Designing a minibinder against a 10 kDa chaperonin

The surface to be covered is a patch of strands and loops on the 10 kDa chaperonin from Planctomycetota, where nonpolar side chains lie among acidic and basic ones. The binder is a helical protein of 86 residues. Nothing here comes from experiment: the structures and the effects on binding are all computational predictions.

Target sequence: MASSSTNKQGIEIVEPIGTRVLIRKDEDKKITKVGIHLPDKIEIPTLTGRIVAISMQIDRDEDYPIKQYDRILFNPKNGVPVDFEGDNRLFVIPVEDVVAVFRKEE

Starting binder: DEEEIEELIEELEDEEDEDERKDARYNLRRGLRAMQQIRQSGGSSSSLRAKARQIIRDLREVKQASENIRRIYRRAADVFERMLNQ

Predicted starting complex, target first:
Amino acid sequence: MASSSTNKQGIEIVEPIGTRVLIRKDEDKKITKVGIHLPDKIEIPTLTGRIVAISMQIDRDEDYPIKQYDRILFNPKNGVPVDFEGDNRLFVIPVEDVVAVFRKEE
Amino acid sequence: DEEEIEELIEELEDEEDEDERKDARYNLRRGLRAMQQIRQSGGSSSSLRAKARQIIRDLREVKQASENIRRIYRRAADVFERMLNQ
Repeated sequence: MASSSTNKQGIEIVEPIGTRVLIRKDEDKKITKVGIHLPDKIEIPTLTGRIVAISMQIDRDEDYPIKQYDRILFNPKNGVPVDFEGDNRLFVIPVEDVVAVFRKEE
Repeated sequence: DEEEIEELIEELEDEEDEDERKDARYNLRRGLRAMQQIRQSGGSSSSLRAKARQIIRDLREVKQASENIRRIYRRAADVFERMLNQ
């Protein structure tokens, strides 16, 4: 009587757990070598990105003022990189490393 | 139908912004997974259905994406809502 019909292909996603969020970091801005030869050019890390998913714990907790799809400023130091389907800009970060959320008025 | 969502996912490949394509693919697949979970639970779990309604609402309210992606999100939300009501 238990008929579990699951798709053989399976739908795989990356879900953050605990007090974590899944984000996609914006691409770093690079000064192209063509036309620019400043020797102290360090790639300036882009500390902005987009929340791709939030954990269920955060979703249920109104004290966290973040939502899926928010654009954020974040601290990358404790991020765990996720290599998923060729997307290498995904990171799971602790929610305390979300520094700011860009907001628009309702 | 799941097939309609897969067609929408294929339409994402026409979007020039790689990040928006990847985000949209994730979001549509998240909706599909929510529907799969409801089917696996026999269709009556109120918490799973509430999660699906949240996903549908969020898709309709996205503002930080291109006009093409927002249109695809809205179409996907309509499909998911039909699936949820079945």

The starting binder meets the target mainly through its second helix. At one end, binder D19, K22, D23 and R25 form salt bridges with target R89, D87, R24 and E85, respectively. In the middle, binder Y26 rests on target I13, L22, V52 and A53. Farther along, binder R29, L32 and R33 cover the target loop carrying I11 and I13.

Mutations are always in the binder. Each mutant is built on, and compared with, the reference, meaning the best design so far.

Mutant 1. K22->R/Q64->I gives a predicted loss. In the reference, binder K22 lies against target R24 and pairs with target D87, while binder Q64 only grazes the region around target Y69. Arginine keeps the positive charge, but its larger head may fit poorly so near target R24 and R89. The mutant cannot be placed reliably on the target, so this remains a guess. The starting design stays the reference.

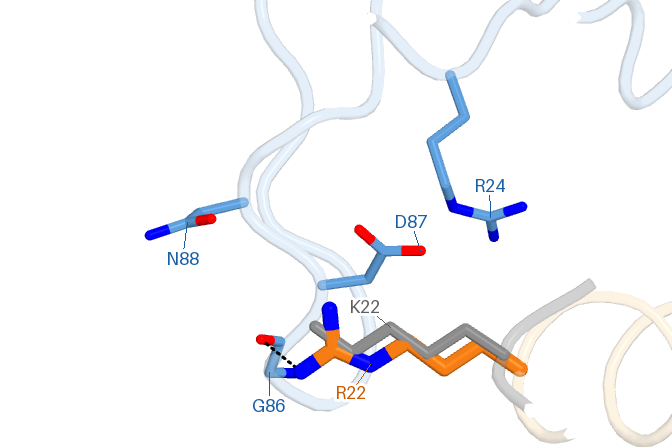
K22->R beside target R24 and D87, with the old side chain gray, the new one orange and target residues blue, as in the other close-ups. In every panel, a dashed line is a polar contact in that particular model; the description keeps to bonds found in a majority of the models.

Mutant 2. For D19->I/D23->N, the prediction is a loss. The original aspartates form salt bridges, binder D19 with target R89 and binder D23 with target R24. Neither replacement is charged, which plausibly leaves these arginines without partners, although no dependable model of the complex is available to confirm it. Both mutations are dropped.

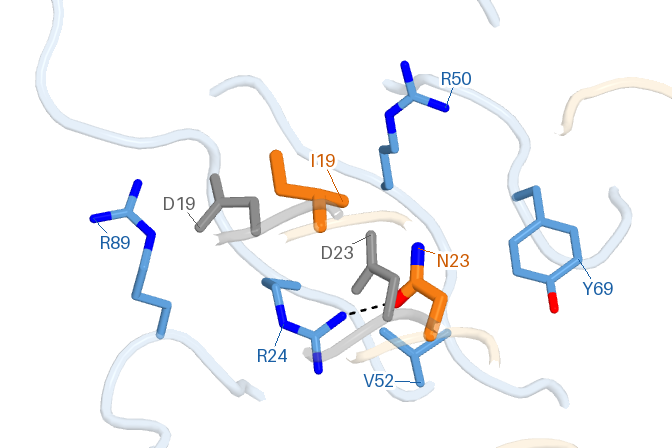
D19->I and D23->N near target R24, R50 and R89.

Mutant 3. D19->R/Q36->L comes out as a predicted loss and is discarded. Arginine puts a positive charge where binder D19 sits next to target R24 and R89, so repulsion is a reasonable suspicion. Binder Q36 has only a fleeting contact with target I11, and with the mutant's position uncertain we cannot tell what leucine does there.

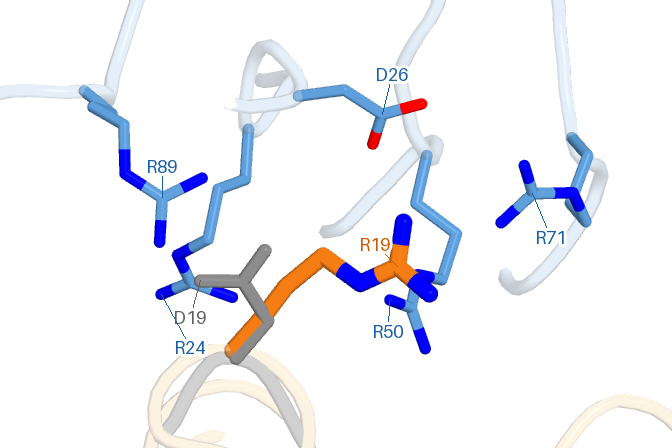
D19->R laid onto the reference pose, near target R24, R50 and R89.

Mutant 4. With Y26->F/R33->V, predicted binding is essentially unchanged. Phenylalanine gives up the tyrosine's hydrogen bond to the backbone of target V14, but keeps its nonpolar neighbours and adds packing against V14. Valine gives up the salt bridge from binder R33 to target E15 and touches target I11 as well as I13. Elsewhere, binder K22 loses its bridge to target D87, and binder E18 is no longer close to the like charge of target E27. Added packing may roughly offset the missing polar contacts. The reference stands.

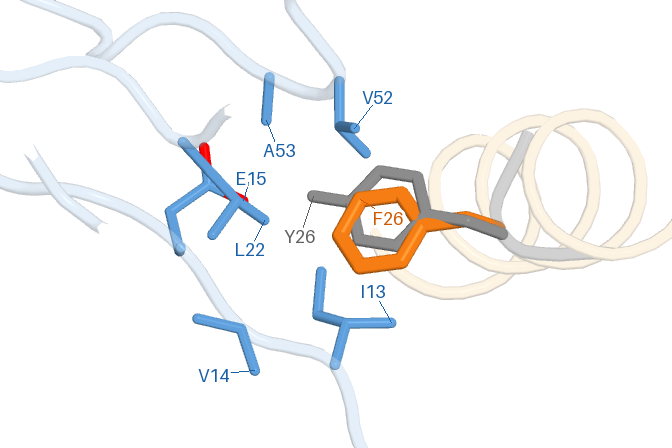
Y26->F among target I13, V14, L22, V52 and A53.

Mutant 5. A predicted loss follows from K22->A/V62->P. Alanine cannot make the lysine's salt bridge to target D87, and proline constrains the loop in which binder V62 leans on target Y69. Either could matter, but no trustworthy bound arrangement emerges, and neither is kept.

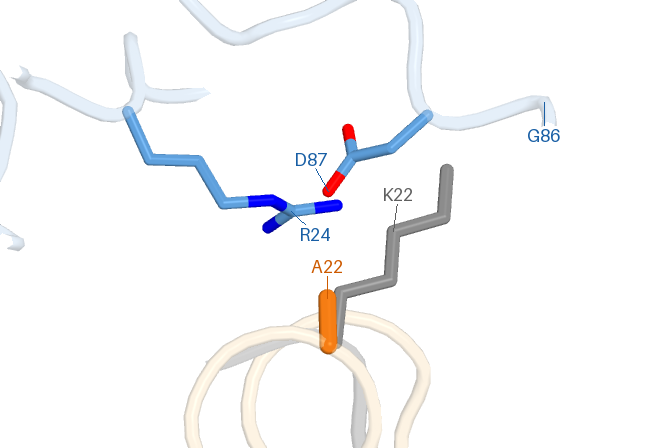
K22->A near target R24 and D87.

Mutant 6. R30->Q/Q64->S produces a predicted loss and is set aside. Both original residues make only glancing contacts, binder R30 around target I13 and A53, and binder Q64 around target Y69 and D70. The mutant has no well-defined position on the target, and the old contacts do not explain why.

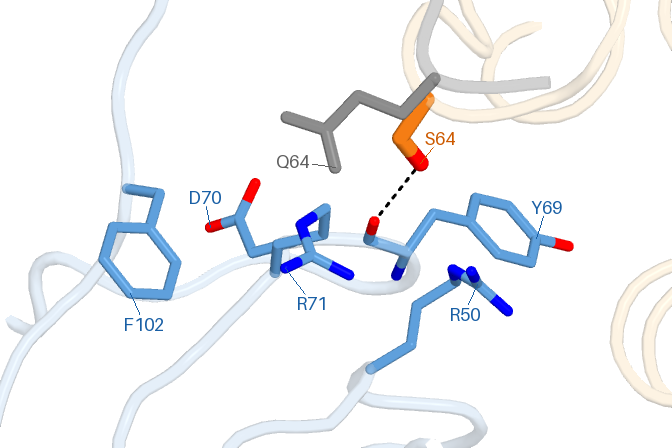
Q64->S near target R50, Y69, D70 and R71.

Mutant 7. The pair K22->D/Q64->N is a predicted loss. Aspartate reverses the charge facing target D87, potentially turning attraction into repulsion, though the binding mode is too uncertain to check. Arginine, alanine and aspartate at binder position 22 have now all appeared in losses, suggesting that lysine suits it in both shape and charge. Each came with a second mutation, so the case is not settled. The reference is unchanged.

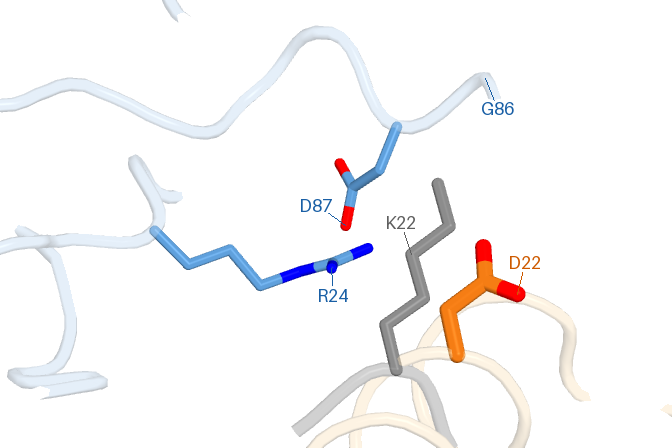
K22->D beside target R24 and D87.

Mutant 8. D23->G/R25->L leads to a predicted loss. It removes the charges that link binder D23 to target R24 and binder R25 to target E85, and glycine also tends to weaken a helix. These are likely causes, but there is no reliable complex to inspect. We continue from the starting design.

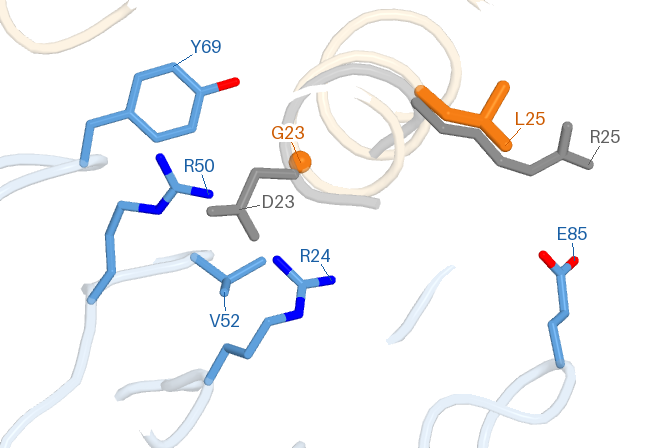
D23->G and R25->L, with target R24, R50 and E85.

Mutant 9. Q36->R/Y73->H gives a large predicted gain. Where glutamine scarcely reaches target I11, the longer arginine lies along it and hydrogen-bonds to the backbone of target Q9. In the fourth helix, binder Y73 has no lasting target contact, whereas histidine both touches and hydrogen-bonds to target Y69. The backbone of binder A24 also bonds to that tyrosine, and binder Q54 settles against target M56 and D59. The mutations appear to secure separate parts of the interface, though their shares cannot be separated. This mutant becomes the reference.

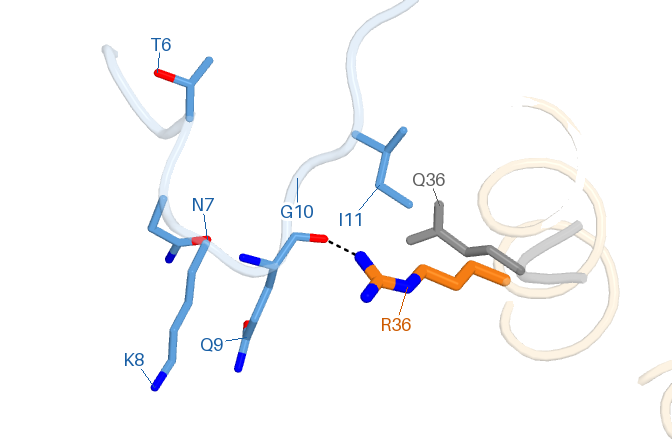
Q36->R alongside the target loop containing Q9 and I11.

Mutant 10. For E20->M/K51->R, the result is a predicted gain. Binder E20 forms a salt bridge with target R50; methionine trades it for packing against target R50 and Y69. An arginine's long aliphatic stem can serve as a nonpolar surface, so its neighbour need not be acidic. At binder position 51, arginine keeps the lysine's bridge to target E15 and adds contact with target M56. Binder N27 also switches its hydrogen bonding from target Q68 to target Y69 and the V52 backbone. Both mutations enter the reference.

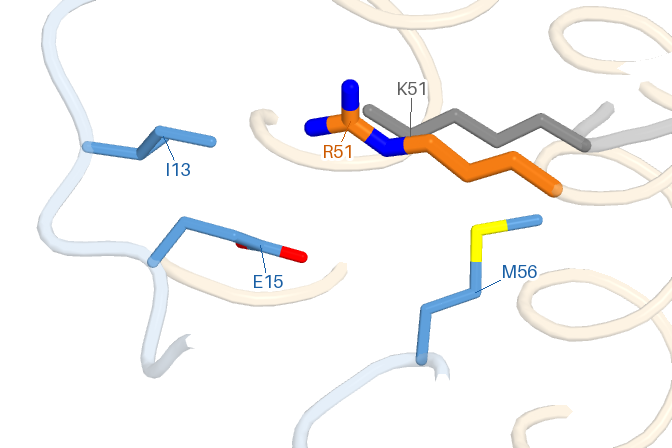
K51->R near target E15 and M56.

Mutant 11. D17->E/V62->R brings a large predicted loss. Locally, little seems amiss: glutamate reaches target R50 for a salt bridge that aspartate does not make, and arginine still touches target Y69, as valine does. However, binder N27 loses its bonds to target V52 and Y69, binder D23 leaves target V52, and binder D19 comes near the like charge of target D26. The new bridge may come at the price of a poorer fit in the centre. Mutant 10 remains the reference.

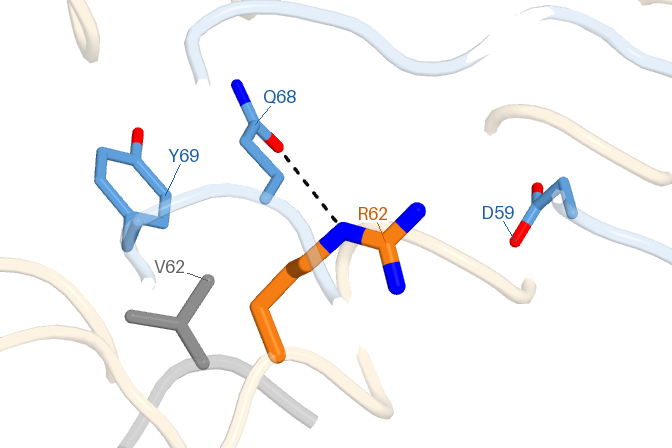
V62->R near target D59, Q68 and Y69.

Mutant 12. D23->S/L59->N registers as a predicted loss. In the current reference, binder D23 bridges to both target R24 and R50. Serine touches target V52 and Y69 but cannot balance those charges, and a new bridge from binder D19 to target R24 apparently does not compensate. Binder position 59 goes from brushing target Q68 to having no steady contact. Neither mutation is retained.

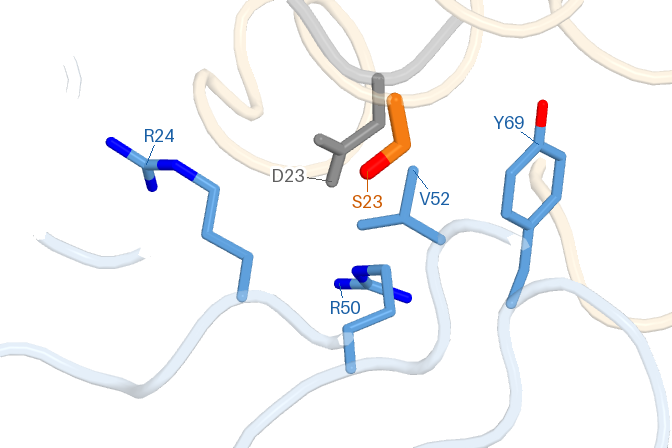
D23->S among target R24, R50, V52 and Y69.

Mutant 13. A large predicted loss accompanies D23->Y/R51->K, which is rejected. Tyrosine packs against target R24, R50, V52 and Y69 but lacks the aspartate's salt bridges, and binder K22 loses its bridge to target D87. Lysine at binder position 51 still contacts target E15 and M56, so suspicion falls mainly on position 23. Together with the asparagine, glycine and serine mutants, this suggests that the site needs a negative charge, for which bulk is no substitute.

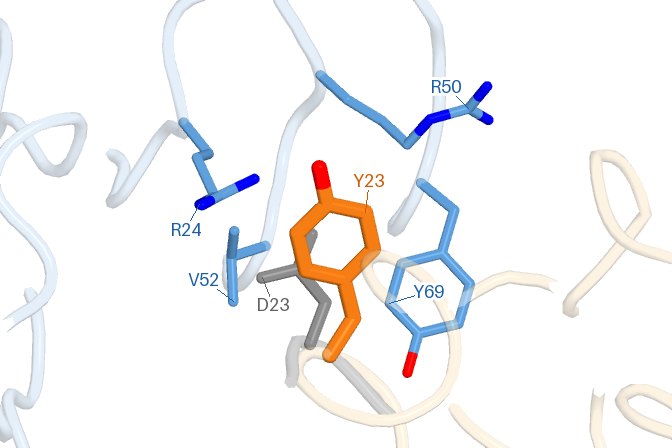
D23->Y against target R24, R50, V52 and Y69.

Mutant 14. N27->Q/R33->V yields a predicted loss. The longer glutamine keeps the hydrogen bond to the target V52 backbone, but now only packs against target Y69 instead of bonding to it. Valine still covers target I11 and I13, but cannot make the arginine's hydrogen bond to the I11 backbone. R33->V was part of the neutral mutant 4, which hints at position 27 as the cause, although the reference has changed since. Both original residues stay.

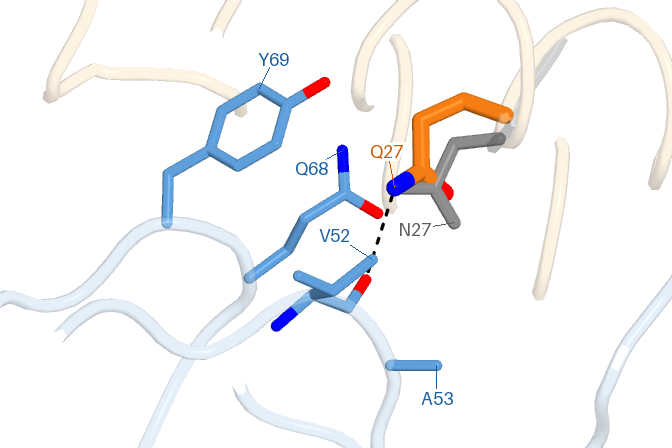
N27->Q near target V52, Q68 and Y69.

Mutant 15. With M20->Y/Q54->R, we see a predicted loss. Tyrosine touches target R50 and Y69 just as methionine does. Binder Q54 rests on target R60, whereas arginine lies against target D59 and brings a like charge close to R60. Binder N27 again loses its bonds to target V52 and Y69. Repulsion, or displacement by the bulkier ring, could be responsible. The reference stays as it is.

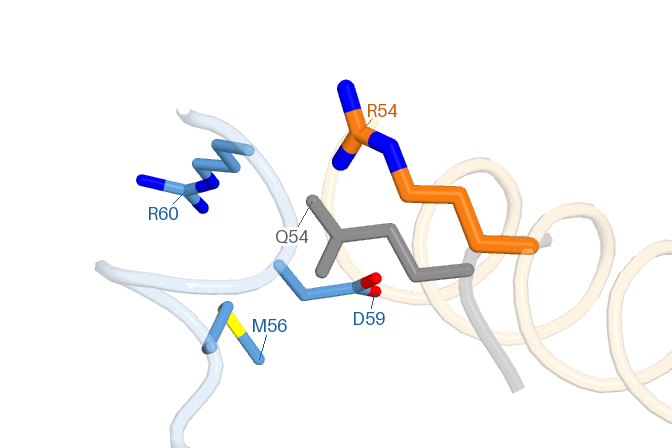
Q54->R near target M56, D59 and R60.

Mutant 16. Y26->M/K63->E results in a predicted gain. Methionine gives up contact with target V52 and the hydrogen bond to the target V14 backbone, and its flexible chain fits against target I13, V14, L22 and F84. Binder R30 now bonds to that backbone instead. As with phenylalanine in mutant 4, the tyrosine hydroxyl seems dispensable. Binder K63 has no stable partner, while glutamate pairs with target K67, taking over from binder E61. Binder D19 also gains a bridge to target R24. Either mutation may contribute, and both pass into the reference.

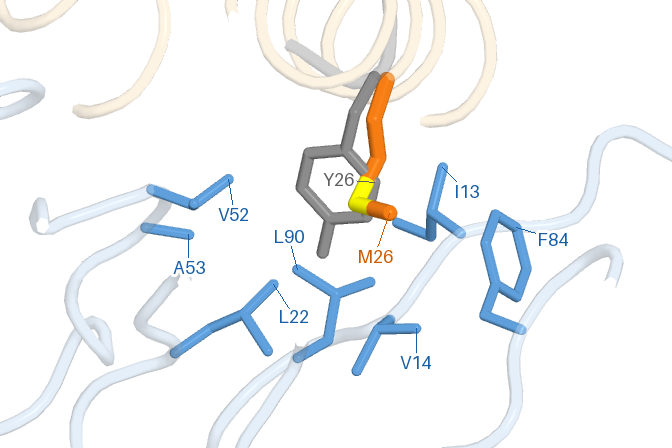
Y26->M among target I13, V14, L22 and F84.

Mutant 17. R29->V/V62->A shows a predicted loss. Valine at binder position 29 touches target I13 as well as I11, and alanine at position 62 still meets target Y69. Elsewhere, binder R25 loses its bridge to target E85 and binder R36 comes off target I11. Shortening these side chains may loosen their neighbours, even though the local contacts survive. The mutations are not adopted.

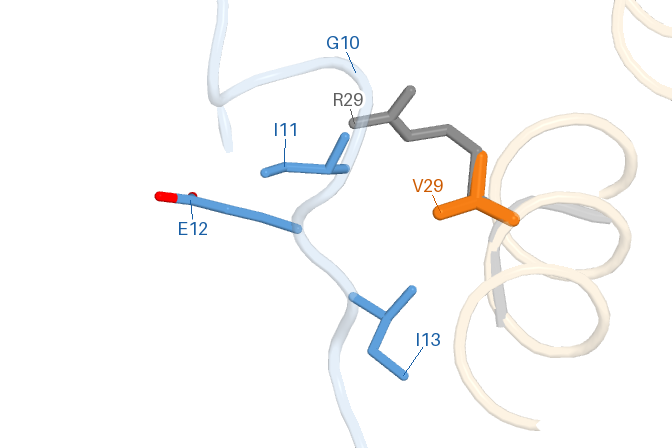
R29->V beside target I11 and I13.

The best design overall is mutant 16, which carries E20->M/Y26->M/Q36->R/K51->R/K63->E/Y73->H. It shows a large predicted gain over the starting binder, and its interface is modelled with confidence.

Final binder: DEEEIEELIEELEDEEDEDMRKDARMNLRRGLRAMRQIRQSGGSSSSLRARARQIIRDLREVEQASENIRRIHRRAADVFERMLNQ

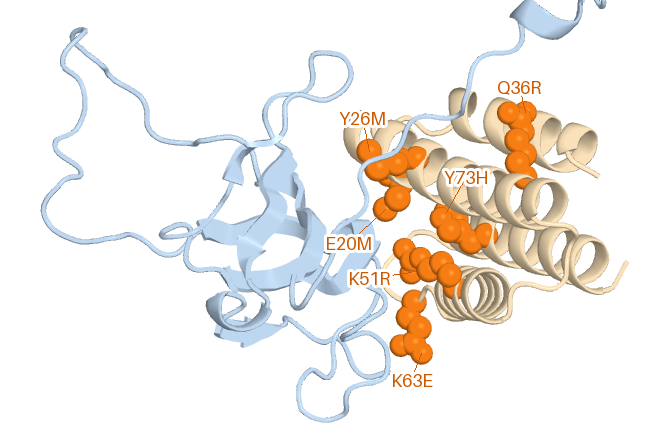
The whole final complex, with the target pale blue, the binder pale orange and side chains that differ from the start shown as orange spheres.

What does this target want from a binder? Since the mutations come in pairs, the preferences at single positions are inferences. The predictions favor a second helix with aspartates at 19 and 23 facing target R24, R50 and R89, and with K22 and R25 facing target D87 and E85. They favor methionine at 20 against target R50 and Y69, and a nonpolar side chain at 26, methionine in the best design, against target I13, V14, L22 and F84. Long arginines at 29, 30, 33 and 36 suit the target loop from Q9 to E15, offering both packing and polar contacts.

Around target Y69, the predictions favor hydrogen bonds from binder N27 and H73, with V62 alongside. At the edges, they favor binder R51 by target E15 and M56, and binder E63 by target K67. They count against removing the charge at binder 19 or 23, replacing K22 or V62, and placing a positive charge next to target R60. They also warn against accepting a new peripheral contact when it displaces the central hydrogen bonds of binder N27.